# Mutating a minibinder against a Streptococcus flagellar assembly protein H domain protein

The target was the flagellar assembly protein H domain protein from Streptococcus.

Target sequence: MEFFGNKPFTQQPERAISQTDQLLDYKSWSEEDRKMFSQLRMREEQALLAQDYALEQAEEKGLERGRAEGLERGRAEGIEQGIEQGLERGLERGRAEGIEKGREEGLKVGLVNLVRQGLLPSEVASQQLGMTVSEFEELL

Starting binder sequence: SNPELARALQAIAIELVTIIFKAMRADITDEEAIEGIDEAVDIAKEKARAAVEEYVDDPDEAEAIYEDSARKLDIIGNNFKAQL

All structures and mutation effects described here were computed, not measured in the laboratory.

## Trial 1: I12H

Binder residue I12, in helix 1, had no consistent contact with the target. Mutating it to histidine left predicted binding essentially unchanged. The binder shifted, but H12 found no steady partner either. The starting design remained the parent sequence, the best so far and the basis for the next mutation.

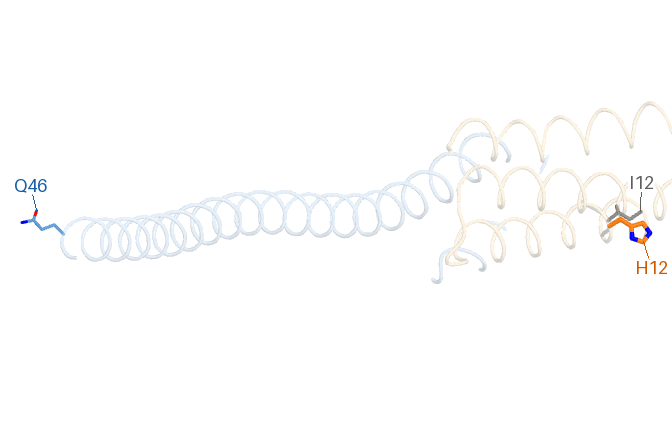
I12H near target Q46, with the old side chain in gray, the new one in orange and the target residue in blue. Throughout, dashed lines are the polar contacts of just the one model drawn; a bond that most other predictions lack is treated as absent in the text.

## Trial 2: E32Y

Tyrosine replaced E32 in helix 2, which only grazed target G62 and R65. Predicted binding was reduced, and the variant could not be placed reliably on the target. Such faint contacts do not explain the loss.

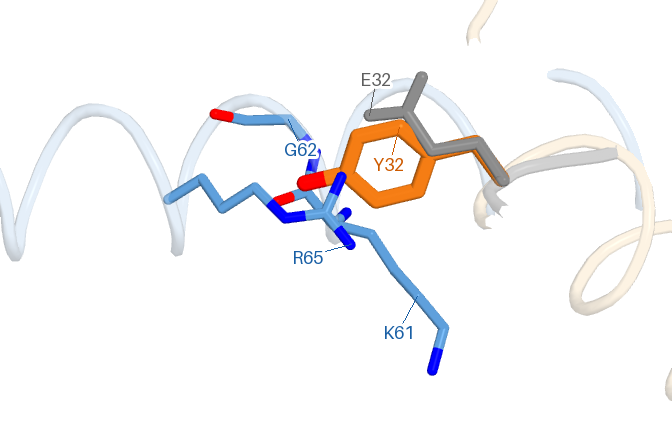
E32Y overlaid on the parent pose, beside target K61, G62 and R65.

## Trial 3: I75E

I75, which rested against target L119 from helix 3, became glutamate. This variant was expected to be a weaker binder. Its position was uncertain, but a charged group is probably a poor partner for a nonpolar leucine.

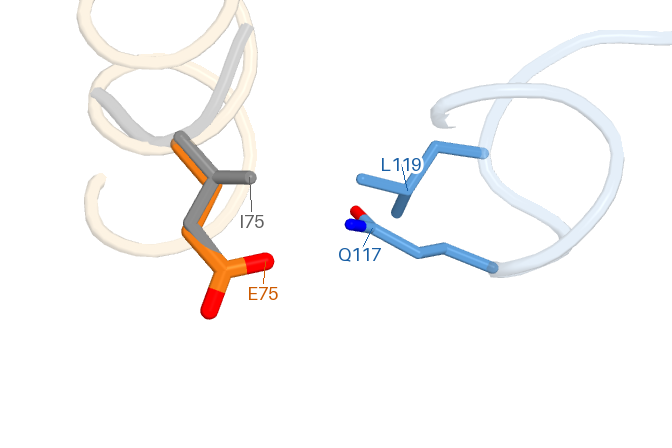
I75E with target Q117 and L119.

## Trial 4: F80L

Leucine was substituted for F80 in helix 3, whose ring lay against target L107, G110, L111 and L114. The mutation reduced predicted binding and left no dependable model of the complex. Glycine leaves a hollow on a helix surface, and leucine may fill the one at G110 less well than a broad ring.

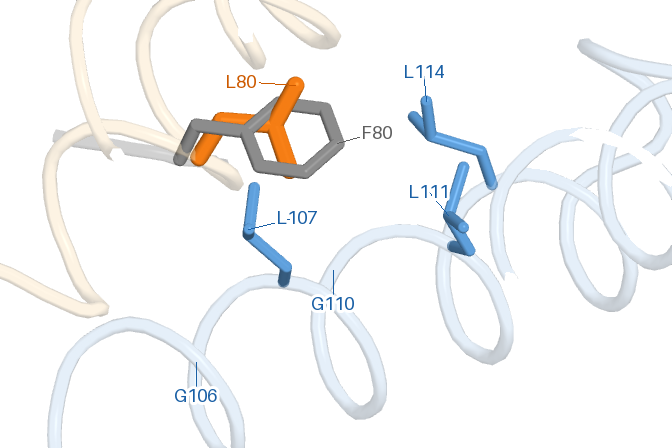
F80L on the parent pose, facing target L107, G110, L111 and L114.

## Trial 5: N79L

In helix 3, N79 hydrogen-bonded to target N113 and the G110 backbone, and also lay against G110 and L114. With leucine there, predicted binding was reduced. No clear binding mode emerged, though the site may prefer a compact polar side chain.

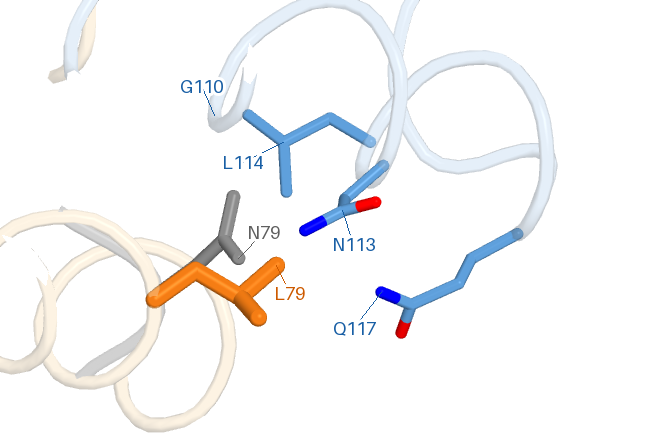
N79L on the parent pose, with target G110, N113, L114 and Q117.

## Trial 6: M24F

M24 in helix 1 touched target L107 and hydrogen-bonded through its backbone to target R103. Changing it to phenylalanine improved predicted binding, and M24F entered the parent sequence. The binder adopted a different pose, with F24 against target R103, G106 and L107. The flat ring probably covers the surface around G106 better than a flexible methionine.

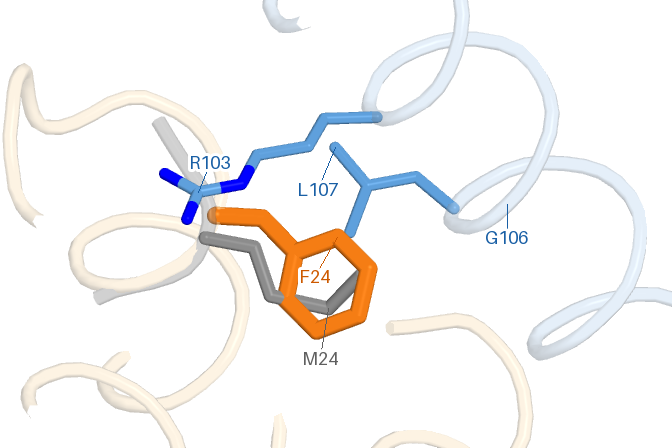
M24F with target R103, G106 and L107, the earlier binder overlaid on the new pose.

## Trial 7: I76D

Aspartate replaced I76, a helix 3 residue in contact with target L114. The result was expected to be a much weaker binder. It had no reliable pose, plausibly because a hydrophobic contact was traded for a charge that is costly to bury.

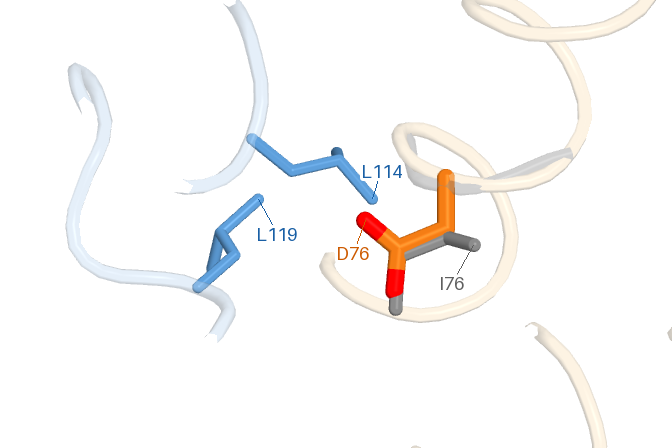
I76D on the parent pose, next to target L114 and L119.

## Trial 8: E46D

E46 in helix 2, which had no regular partner on the target, was shortened to aspartate. Predicted binding stayed about the same, and the parent sequence was retained. D46 made no lasting contact either, so the shorter acid presumably had little to disturb.

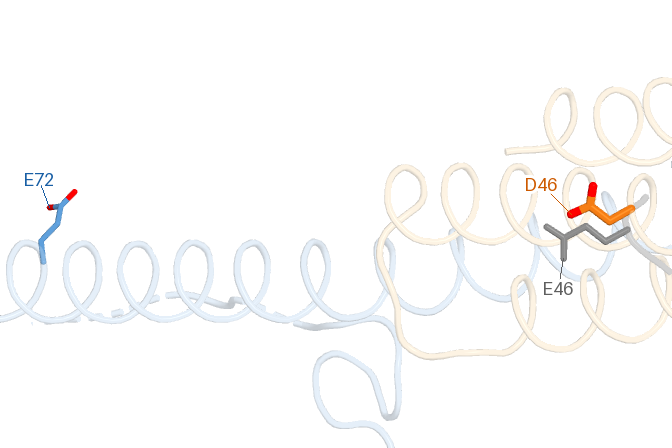
E46D with target E72.

## Trial 9: F24Q

F24, lying across target R103, G106 and L107, was mutated to glutamine. Predicted binding was greatly reduced, and the binder's placement became uncertain. Glutamine is about as long as the original methionine but polar, which suggests that this position needs a hydrophobic surface, best supplied by the ring among the residues tried.

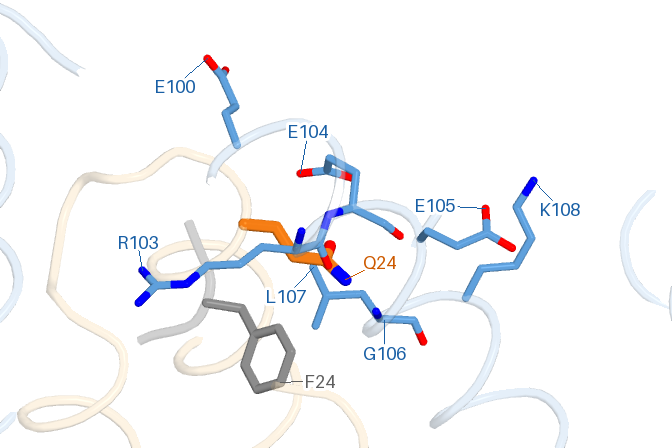
F24Q on the parent pose, near target residues including R103, G106 and L107.

## Trial 10: I14R

Arginine took the place of I14, which met target V124 from helix 1. The variant was expected to be a weaker binder. R14 still reached V124, but with the binder in a different pose. A long, charged side chain likely suits this small nonpolar contact less well than isoleucine.

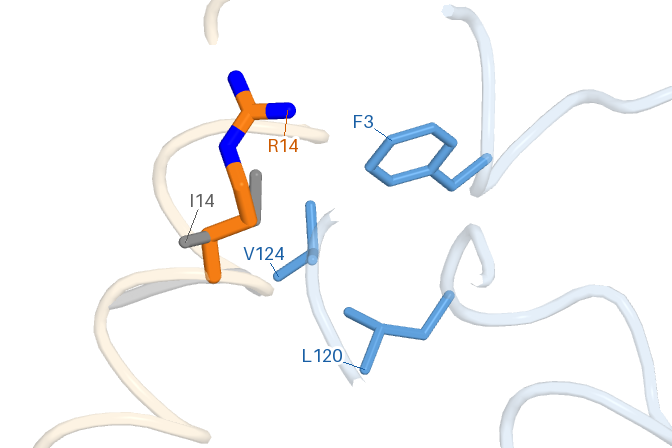
I14R with target F3, L120 and V124, the earlier binder overlaid on the new pose.

## Trial 11: N79W

Binder N79, still hydrogen-bonded to target N113 and the G110 backbone and touching L114, became tryptophan. This sharply reduced predicted binding. The complex could not be modelled with confidence, perhaps because the bulky indole does not fit so close to the target helix.

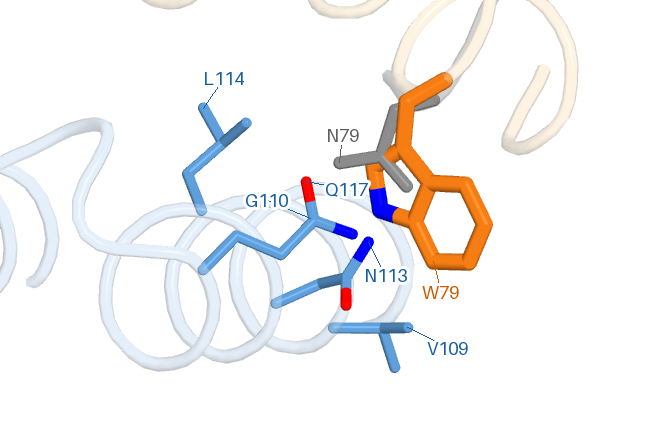
N79W among target V109, G110, N113, L114 and Q117.

## Trial 12: F80I

Isoleucine was tried in place of F80, which sat among target L107, G110, L111 and L114. A far weaker binder was predicted, with no well-defined pose. Both aliphatic replacements had now fared worse than phenylalanine, suggesting that the ring's size and shape matter beyond hydrophobicity alone.

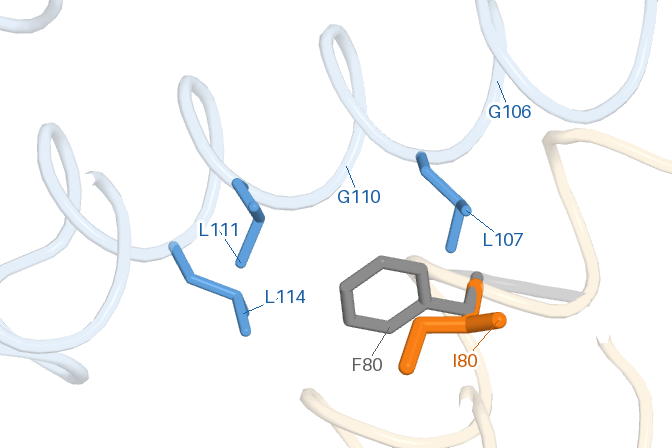
F80I on the parent pose, facing target L107, G110, L111 and L114.

## Trial 13: A33V

A33 in helix 2, which just brushed target R103, was enlarged to valine. Predicted binding improved, so A33V joined M24F in the parent sequence. The pose shifted, yet V33 still made only marginal contact with R103. The contacts leave this gain unexplained.

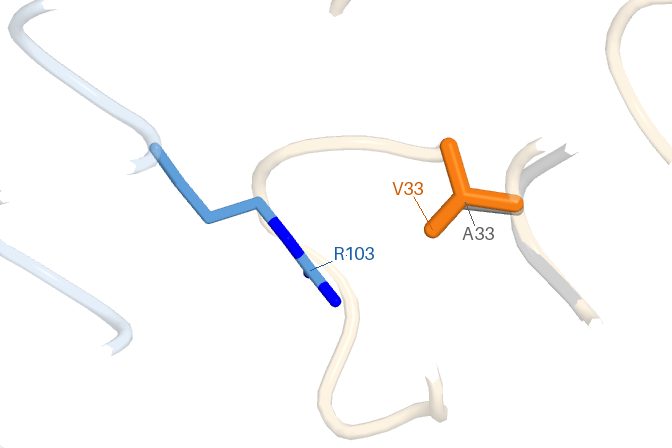
A33V beside target R103.

## Trial 14: F21T

Threonine replaced F21 in helix 1, whose ring contacted target L107, L111, Q128 and L129. The variant was expected to be a stronger binder and became the parent sequence. T21 kept the L107 contact and formed a hydrogen bond to Q128. As the pose shifted, binder R25 also gained a hydrogen bond to the Q128 backbone. The smaller side chain may have let the binder settle where these polar interactions outweighed the lost packing.

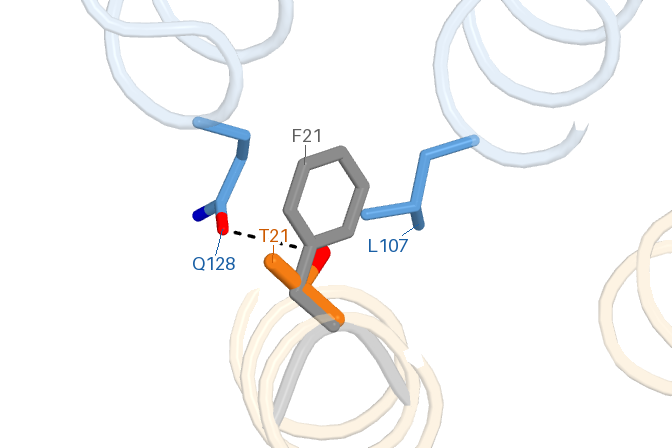
F21T with target L107 and Q128, the earlier binder overlaid on the new pose.

## Trial 15: N79T

N79, with its hydrogen bonds to target G110 and N113 and its contact with L114, was changed to threonine. Predicted binding was about the same, and the parent sequence kept asparagine. In a shifted pose, T79 lay against G110 and L114 without those hydrogen bonds. They therefore seem dispensable, at least in this background, and the losses with leucine and tryptophan may instead reflect greater bulk or lower polarity.

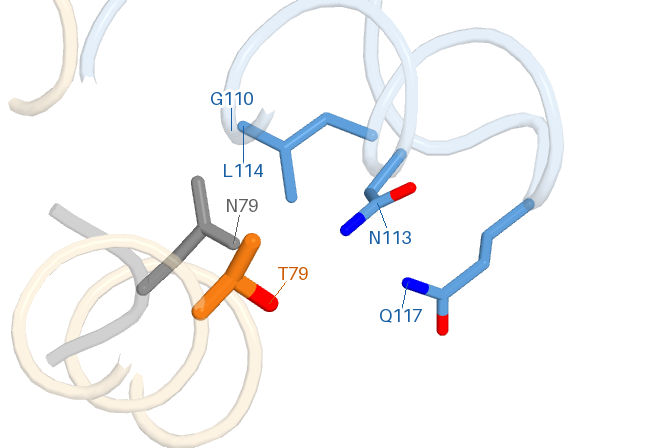
N79T with target G110, N113, L114 and Q117.

## Trial 16: R25L

R25 in helix 1 formed a salt bridge with target E104, leaned on L107 and hydrogen-bonded to the Q128 backbone. Mutating it to leucine strongly reduced predicted binding. No trustworthy pose remained, probably because leucine offers nonpolar contact but lacks arginine's reach, charge and side-chain hydrogen-bond donors.

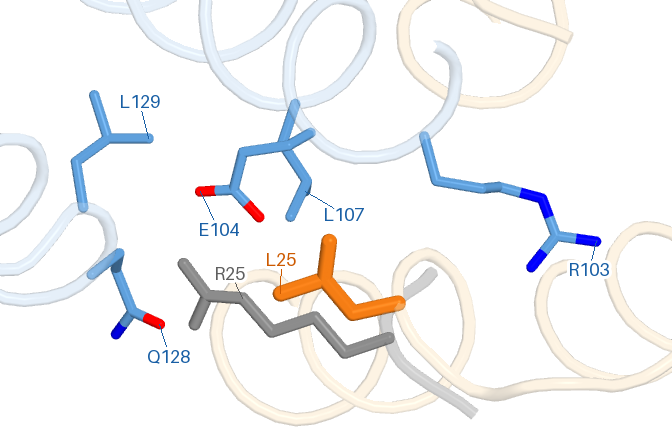
R25L on the parent pose, near target residues including E104, L107 and Q128.

## Trial 17: E39N

Asparagine replaced E39, a helix 2 residue with no persistent target contact. There was no appreciable change in predicted binding, and the mutation was not kept. Although the binder shifted, N39 stayed clear of the target, so this charge likely matters little to the interface.

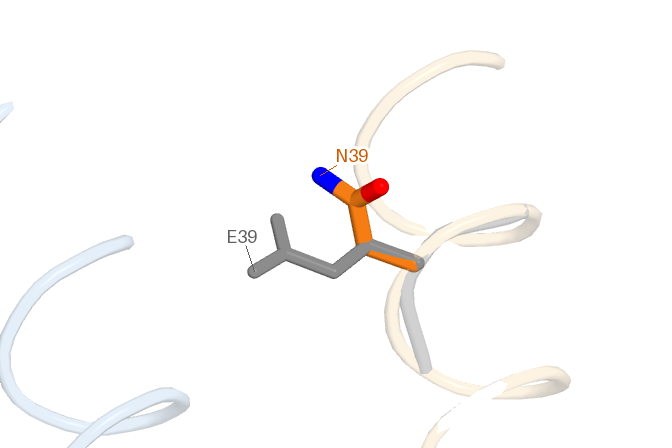
E39N with the earlier binder overlaid on the new pose and no target residue near enough to draw.

## The final design

The best design carried F21T, M24F and A33V. It was expected to be a much stronger binder than the starting design, and its interface was modelled with confidence.

Final binder sequence: SNPELARALQAIAIELVTIITKAFRADITDEEVIEGIDEAVDIAKEKARAAVEEYVDDPDEAEAIYEDSARKLDIIGNNFKAQL

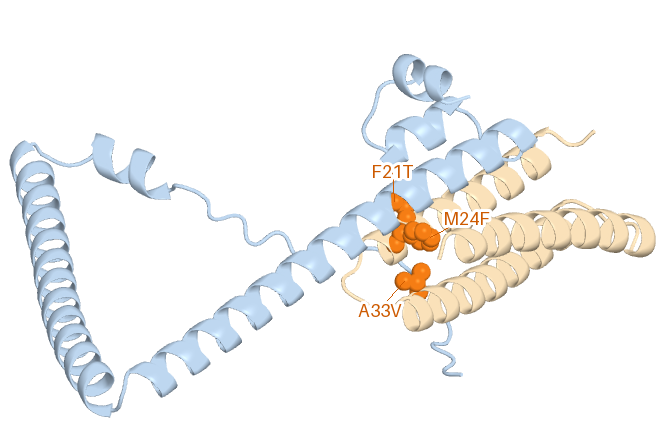
The final complex, with the target in pale blue, the binder in pale orange and the side chains of F21T, M24F and A33V as orange spheres.

## What this target wants from a binder

The predictions favor hydrophobic coverage from binder helices 1 and 3. Phenylalanines at positions 24 and 80 suit the surfaces around target G106 and G110 and the neighboring leucines. Binder I14, V17, I75 and I76 add nonpolar contacts with target V124, L120, L119 and L114, respectively.

Polar interactions border this patch. The models favor arginine at binder position 25, linking target E104 and Q128, and threonine over phenylalanine at 21, where it joins binder T18 in hydrogen-bonding to Q128. Position 79 does best with a small polar residue, asparagine or threonine. Binder D30 and the backbone of F24, A26 and I28 hold target R103, although the D30 salt bridge was never tested by mutation. Valine is preferred to alanine at 33, for reasons that remain unclear.

The predictions argue against the charges tried at binder positions 14, 75 and 76, glutamine at 24, leucine at 25, tyrosine at 32, larger hydrophobic residues at 79 and aliphatic replacements for the ring at 80.